Designing a minibinder for a bacterial dehydrogenase

This site on a bacterial dehydrogenase places nonpolar side chains among charged ones and exposed loop backbone. A binder has to cover the greasy surface while accommodating the polar groups around it. Nothing here has been assayed: all structures and effects on binding are computed.

Target sequence: MTEAARALWITGPRVAEIRPTDVTPGPEDYVVHTLFSGISRGTERLVFEGRVPESEYQTMRAPMQGGEFPFPVKYGYSAVGQIQDGPDAGRIVFALHPHQTRFACPQAMAVPVPSAVPAARAVLAANMETALNILWDAQVQPGDRVAVVGAGTVGALAGYLAARIPGTETCLIDVDPTRAALARALGCAFAAPDAGHGEADVVIHASATEAGLATALTLAGLEATVIEASWFGTRPTTISLGAAFHQRRLRLVASQVGRIPAHRAARWTHRRRLEAALRLLDDPALDTLISGESAFDMTAQDYAHILDAPETLCHRLRYEG

Starting binder, 63 residues: MLEYILEQYSDEPPEFRAYLRRKYEKWIEARGEEEEPTREEVDQFATKQLYVWLFLGGPSDLD

The predicted pose of the binder on its target:
């Protein structure tokens, strides 16, 4: 049965449109009525501006993307909604789907939201699973001193998780002093980039800037691991290898959410990781990461402002049904 | 169109290609004889099945 819906499309550089679309579910699909979706500021800004590098079209492709980079494209991967029909009707699920009022979703890819987790907070699930993977790549241990450089959504979530490992001392580092309140809300200390040196056992870099990476290398102690969790896009990145990196015998290791680390792969699937990420959202402190909320129907007009605002962390779209 | 899709994924494991064959045949059966899928529909279908396969960790979750 075909059903009417509306979806957000990016149709040119910095041009967004809401377009009608038809939803025709296959035999193994749910139809999902969207309640909320989350805007991933960094990634969606690249898509909005037409700045996804051609070499990254496959890597950056969202699982249920419509169209192709650069334009026109229907992009996004953080939708929360209700199953519309059948024996599971009314169940709240998370799906890696673009911003759309109603959508067909393979049943296997619709992940139940735990009853203790509000649907409105579940929009953070993709960001939380990224943070979980970062913790796995970083292999943070009880007692570690952990610095997270960049207190955006992913960095803050990585700090949140690290701070809850017994005995860790976790500090968020950001140039913006107003992020101190976010750090406190999440159980982390806060510091400016120039407030320390050489003391961290693990440093997580999530700012996507050369200055942030330089800070991460400065904060890392002897033999420490620096996890590069951010993506620089097309920008070449210059770092000094003749200072802290060499002198302290540092390790610089990439974390990329599309790959479950090998030491966990025997028992973990992407579905299992996302299920765990949803369970980790059972904490109202995480609402501090929802930086704003607006109506889906206004998003064609609002999208540029949402993506440009420096205060944006996770912006939530509300759907009226 | 089945041979076309299987050739596009010739570098994928035999288990995925067997899975893709099964899903394609089920999809065609559900469409009925009144519609043949376009090349674009077949490509989208195959891409969707690859994501499902990867999301579930391969054949043990799909049996």
């Amino acid at each position: 049965m075909t059903e009417a819906a509306r979806a957000l499309w990016i149709t040119g550089p910095r041009v967004a449109e809401i377009r009608p679309t038809d939803v025709t579910p296959g035999p193994e699909d749910y139809v999902v009525h969207t309640l909320f979706s989350g805007i991933s500021r960094g990634t969606e800004r690249l898509v909005f501006e037409g700045r996804v590098p051609e070499s990254e079209y496959q890597t950056m492709r969202a699982p249920m993307q419509g169209g192709e980079f650069p334009f026109p494209v229907k992009y996004g991967y953080s939708a929360v909604g209700q199953i519309q029909d059948g024996p599971d009707a009314g169940r709240i699920v998370f799906a890696l789907h673009p911003h759309q009022t109603r959508f067909a979703c393979p049943q296997a890819m619709a992940v139940p939201v735990p009853s203790a987790v509000p649907a409105a907070r579940a929009v953070l699930a993709a960001n939380m699973e990224t943070a979980l993977n970062i913790l796995w790549d970083a292999q943070v241990q009880p007692g570690d001193r952990v610095a997270v450089v960049g207190a955006g959504t992913v960095g803050a979530l990585a700090g949140y998780l690290a701070a809850r490992i017994p005995g860790t001392e976790t500090c968020l580092i950001d140039v913006d002093p107003t992020r101190a309140a976010l750090a406190r809300a999440l159980g982390c200390a806060f510091a400016a980039p120039d407030a320390g040196h050489g003391e961290a056992d693990v440093v997580i870099h999530a700012s996507a800037t050369e200055a942030g990476l330089a800070t991460a290398l400065t904060l890392a102690g002897l033999e420490a691991t620096v996890i590069e969790a951010s993506w620089f896009g097309t920008r070449p990145t210059t770092i000094s290898l003749g200072a802290a990196f060499h002198q302290r015998r540092l390790r610089l290791v990439a974390s990329q959410v599309g790959r479950i680390p090998a030491h966990r792969a025997a028992r973990w699937t992407h579905r299992r990781r996302l299920e765990a990420a949803l369970r980790l959202l059972d904490d109202p402190a995480l609402d501090t990461l929802i930086s704003g909320e607006s109506a889906f129907d206004m998003t064609a007009q609002d999208y540029a402002h949402i993506l440009d605002a420096p205060e944006t962390l996770c912006h939530r779209l509300r759907y009226e049904g | 169109m089945l041979e076309y899709i299987l050739e596009q994924y010739s570098d994928e494991p035999p288990e995925f290609r067997a899975y893709l064959r099964r899903k394609y045949e089920k999809w065609i059966e559900a469409r009925g004889e009144e519609e043949e899928p376009t090349r674009e529909e077949v490509d989208q279908f195959a891409t969707k099945q690859l994501y499902v396969w990867l999301f579930l960790g391969g054949p043990s979750d799909l049996d």

At the start, binder helix 3 lays Y51, V52, F55 and L56 against the site, while helix 2 meets target P27 and E28. Each variant makes substitutions in the parent sequence, meaning the best binder so far.

What does F55L, in helix 3, do to binding?

Prediction: Predicted affinity is lower. F55 rests against target A108, M109, V111, H270, R271 and L274, with a backbone hydrogen bond to R271. The leucine variant cannot be placed reliably, perhaps because a shorter, branched side chain fits this patch poorly. F55 stays.

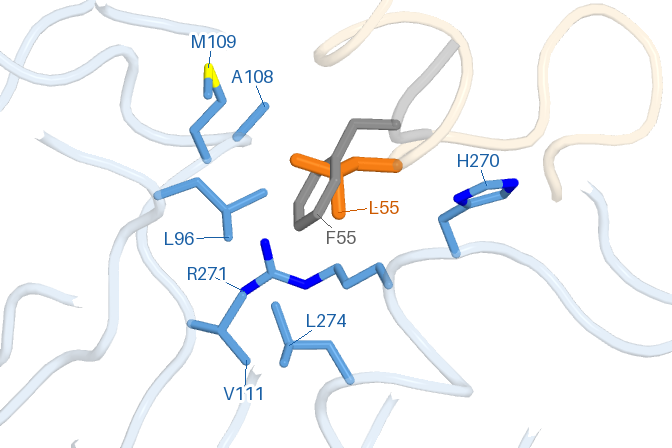
F55L beside target A108, M109, H270 and R271, with the old side chain gray, the new one orange and target residues blue. Throughout, dashed lines are the polar contacts of just the one model drawn; the text follows the consensus of the predictions, so the two can differ.

How does L54V in helix 3 fare with G57L in the following loop?

Prediction: The pair is predicted to be deleterious and is dropped. Binder L54 and G57 only graze target H270 and T269, respectively. Such light contacts do not explain why the variant lacks a dependable binding pose.

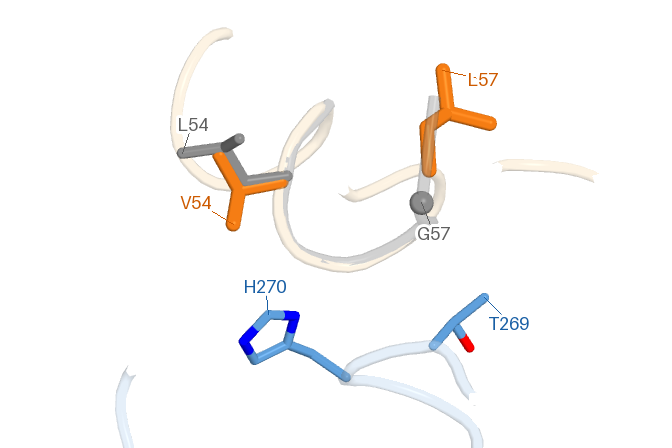
L54V and G57L near target T269 and H270.

What follows from A30D in helix 2 plus V52I in helix 3?

Prediction: Modelled affinity is lower, so the parent sequence stands. Binder A30 touches target P27, and V52 touches target P106 and M109, but the variant's placement is uncertain. Either added charge or altered branching could disturb these nonpolar contacts.

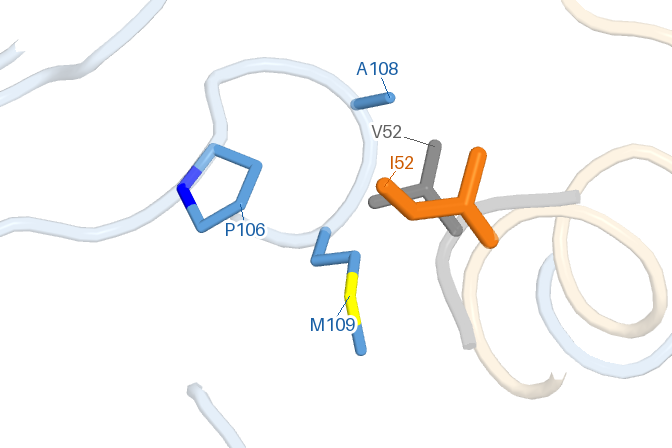
V52I with target P106, A108 and M109.

What happens with F55M?

Prediction: Predicted affinity is higher, and this becomes the parent sequence. M55 keeps contact with target A108, M109, H270 and R271, giving up V111, L274 and the backbone hydrogen bond. Its flexible, unbranched chain may adapt where leucine cannot.

The binder also shifts. Its E12 gains a salt bridge to target R259, and its E40 touches target G67 and hydrogen-bonds to that backbone. Binder A30 leaves target P27, K48 loses a salt bridge to target D29, and Y51 loses a hydrogen bond to the target R61 backbone. The benefit may reflect this whole rearrangement.

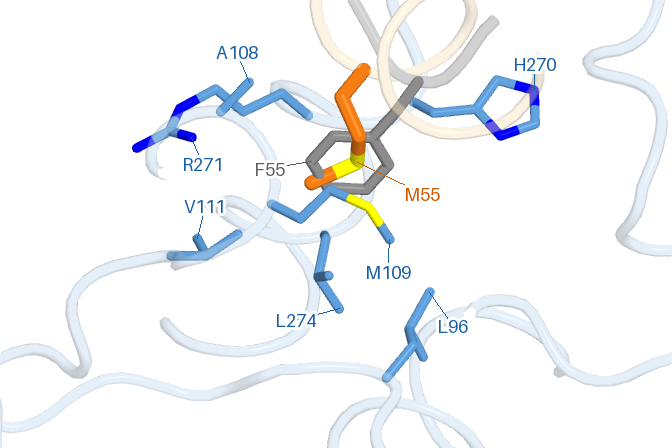
F55M among target A108, M109, V111, H270, R271 and L274.

How does Y51W, in helix 3, compare?

Prediction: It is predicted to be neutral and is not adopted. Tyrosine lies against target P63 and M109. The larger tryptophan also reaches target L96, without an evident advantage.

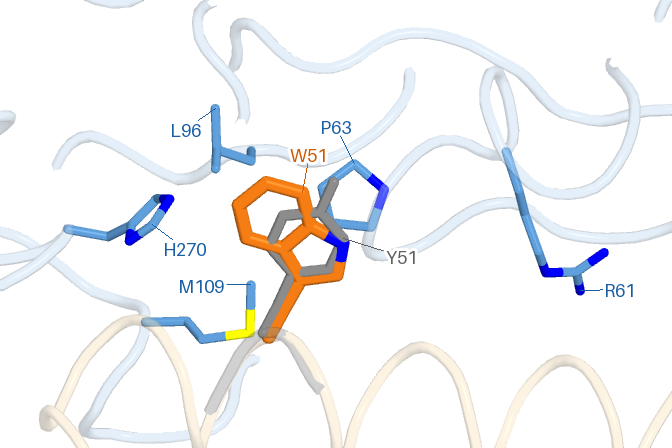
Y51W near target P63, L96 and M109.

What is the effect of Q49W with L56R, both in helix 3?

Prediction: Predicted affinity is about the same, and neither is kept. Position 49 makes no lasting contact either way. R56 retains leucine's contact with target A108 and adds a salt bridge to target E28, while binder M55 loses touch with A108. These effects may cancel.

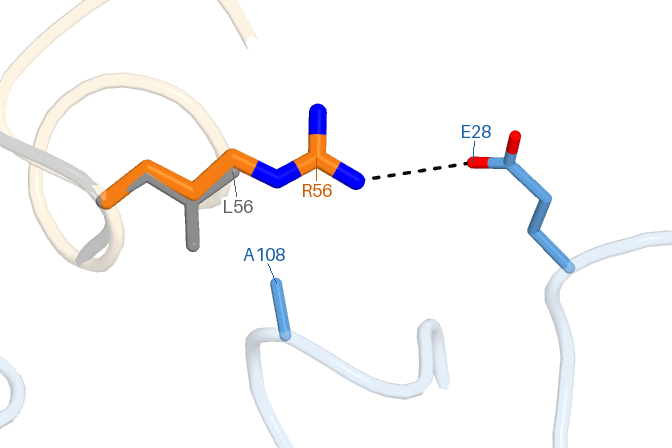
L56R with target E28 and A108.

What do Y51M, L54E and L56F do together in helix 3?

Prediction: Predicted affinity is far lower, and the set is discarded. In the parent sequence, Y51 meets target P63 and M109, L56 meets target A108, and L54 leans on target H270 with a hydrogen bond between their backbones. No trustworthy pose emerges for the variant. Reshaping this nonpolar face while adding charge may spoil its fit.

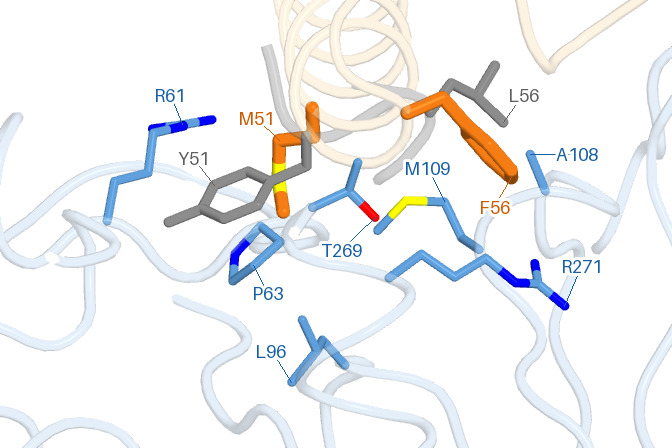
Y51M and L56F near target P63, A108 and M109.

How does helix 3 respond to D43K, L54F and L56P?

Prediction: The combination is predicted to be strongly deleterious and is rejected. K43 would replace an acid close to target E68, but the variant has no reliable pose in which to judge that pairing. Proline may distort the helix end near target A108, and phenylalanine may crowd target H270. No single cause is isolated.

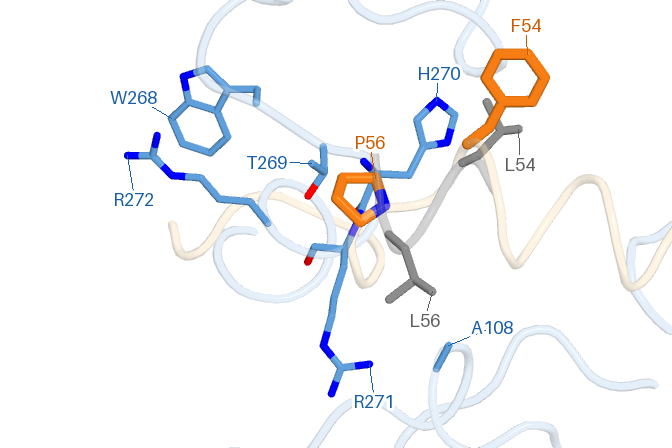
L54F and L56P laid onto the earlier design's pose, near target A108, T269, H270 and R271.

What results from the loop substitution E12A together with L54V?

Prediction: Computed affinity is lower, so E12 and L54 stay. Alanine cannot form the salt bridge to target R259. V54 still touches target H270 but loses the backbone hydrogen bond, possibly because valine suits helices less well. Elsewhere, binder A30 regains target P27, while binder E40 and D43 part from target G67 and E68. Either substitution could be responsible.

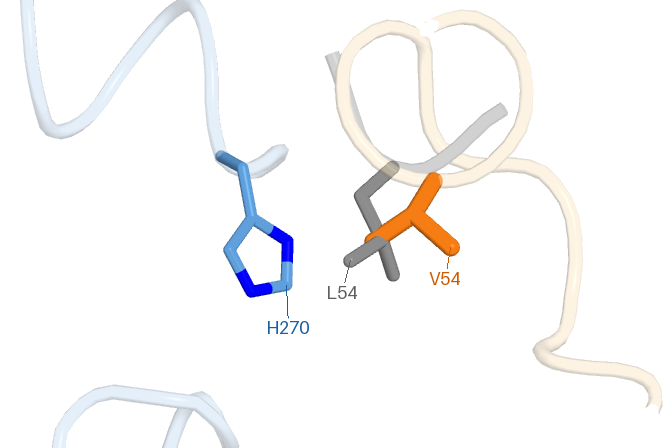
L54V beside target H270.

What does K48V, in helix 3, change?

Prediction: Predicted affinity is essentially unchanged, and the parent sequence stands. Lysine rests on target P106, whereas valine only brushes target P63, P106 and M109. Packing also lapses between binder E40 and target G67, and between binder M55 and target A108. The lysine appears dispensable.

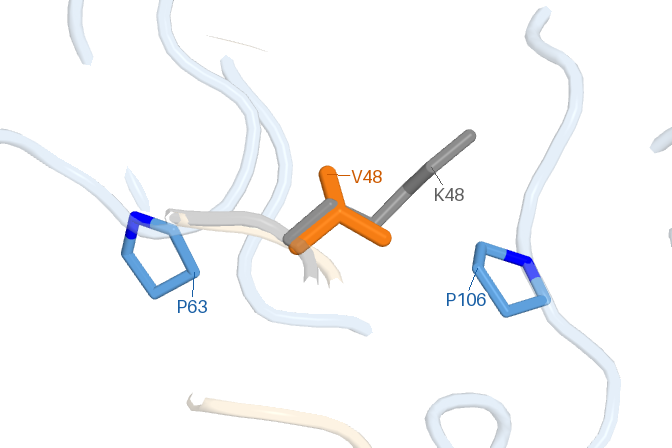
K48V near target P63 and P106.

How does I5L in helix 1 fare alongside L56R?

Prediction: The pair is predicted to be neutral and is set aside. Neither residue at position 5 steadily engages the target. R56 again touches target A108 and pairs with target E28 as binder M55 loses A108, suggesting that this salt bridge brings little net gain.

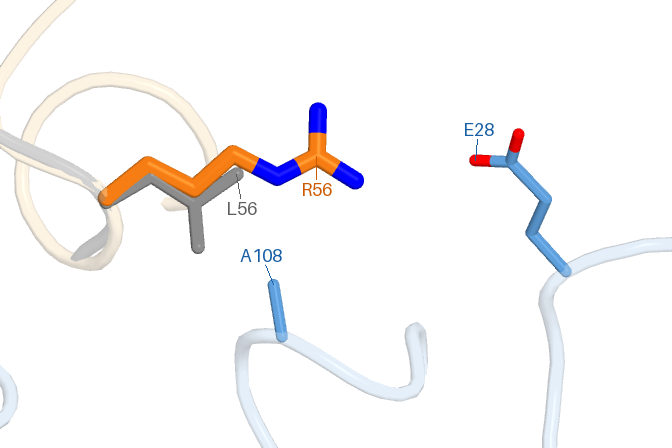
L56R beside target E28 and A108.

What happens when D43N, K48V and Y51W are combined in helix 3?

Prediction: The trio is predicted to be beneficial and is carried forward. D43 puts a negative charge near target E68, whereas uncharged N43 contacts that glutamate and hydrogen-bonds to it. V48 skims target P63 and P106, and W51 covers target P63, L96 and M109. Binder E40 and Q44 lose hydrogen bonds to the target backbone at G67 and Q65.

Since K48V and Y51W are each neutral alone, relief of repulsion is a plausible explanation. D43N is not tested alone, however, and the three may cooperate.

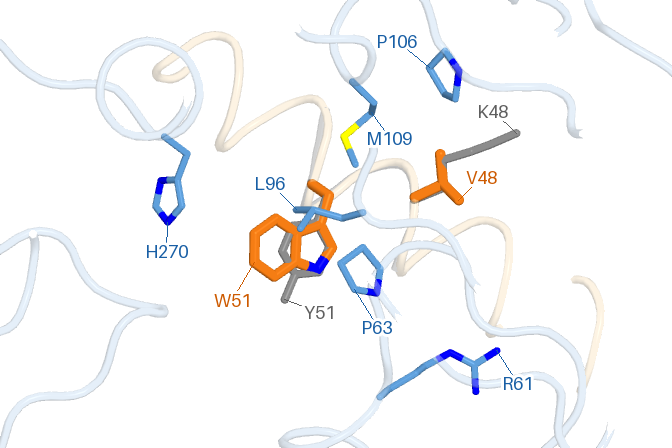
Y51W and K48V among target P63, L96, P106 and M109.

What comes of T47L, W51I and M55I, all in helix 3?

Prediction: Expected affinity is far lower, and none is retained. The variant cannot be positioned with confidence. Leucine lacks the hydroxyl of T47, which hydrogen-bonds to target R61. Isoleucine offers less surface than W51 and less flexibility than M55. Any of these differences could contribute.

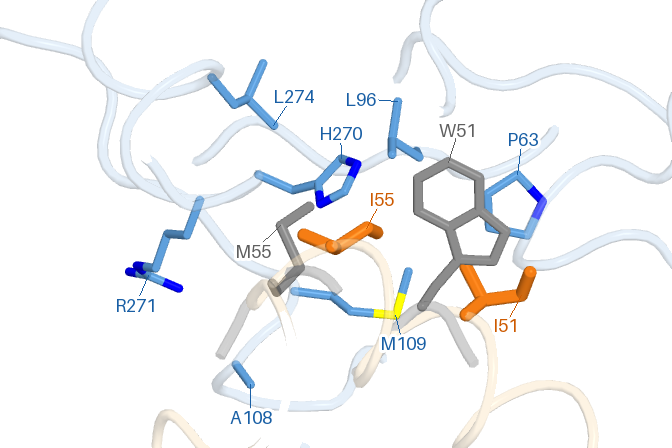
M55I and W51I near target P63, L96, M109, H270 and R271.

What do E40S and T47S do in helix 3?

Prediction: Predicted affinity is higher, and both are kept. S40 preserves contact with target E68 and adds a hydrogen bond to it, removing an acid from beside an acid. S47 still touches target R61, but trades threonine's hydrogen bond to R61 and packing against target P63 for a hydrogen bond to the P63 backbone. Small hydroxyl side chains seem to suit this target loop, though their separate contributions are unknown.

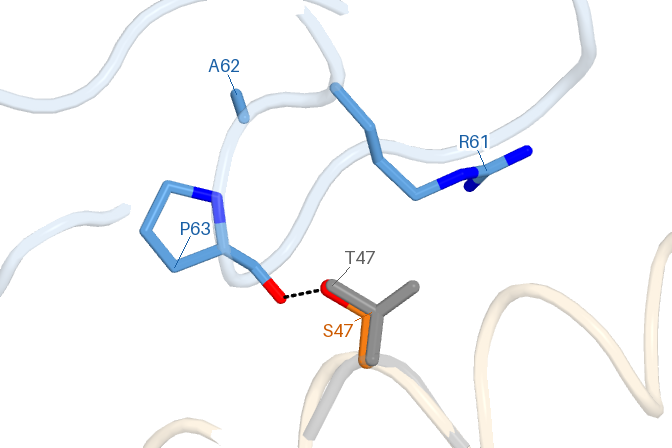
T47S with target R61, A62 and P63.

The best design overall carries E40S, D43N, T47S, K48V, Y51W and F55M. Its predicted affinity is far higher than that of the starting binder, and its interface is modelled with confidence.

Final sequence: MLEYILEQYSDEPPEFRAYLRRKYEKWIEARGEEEEPTRSEVNQFASVQLWVWLMLGGPSDLD

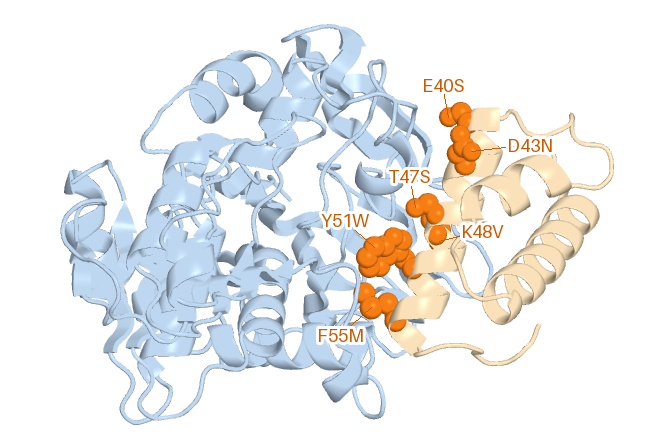
The final complex, with the target pale blue, the binder pale orange and side chains that differ from the start as orange spheres.

The predictions favor an interface carried by binder helix 3, with a nonpolar stretch and a polar one. In the first, an aromatic residue at 51 covers target P63 and M109, V52 meets target P106 and M109, and L56 meets target A108. L54 and flexible M55 lie against target H270 and R271, respectively, each with a backbone hydrogen bond. In the second, small, uncharged hydrogen-bonding residues are favored at 40 and 43, facing target E68, and at 47, facing the target P63 backbone. Outside this helix, binder Y9 hydrogen-bonds to target Q58, and acidic E12 pairs with target R259.

The predictions argue against leucine at 55. More tentatively, because the evidence comes from combined substitutions, they disfavor acids near target E68, isoleucine at 55, proline at 56, a nonaromatic residue at 51, and replacing L54 or E12.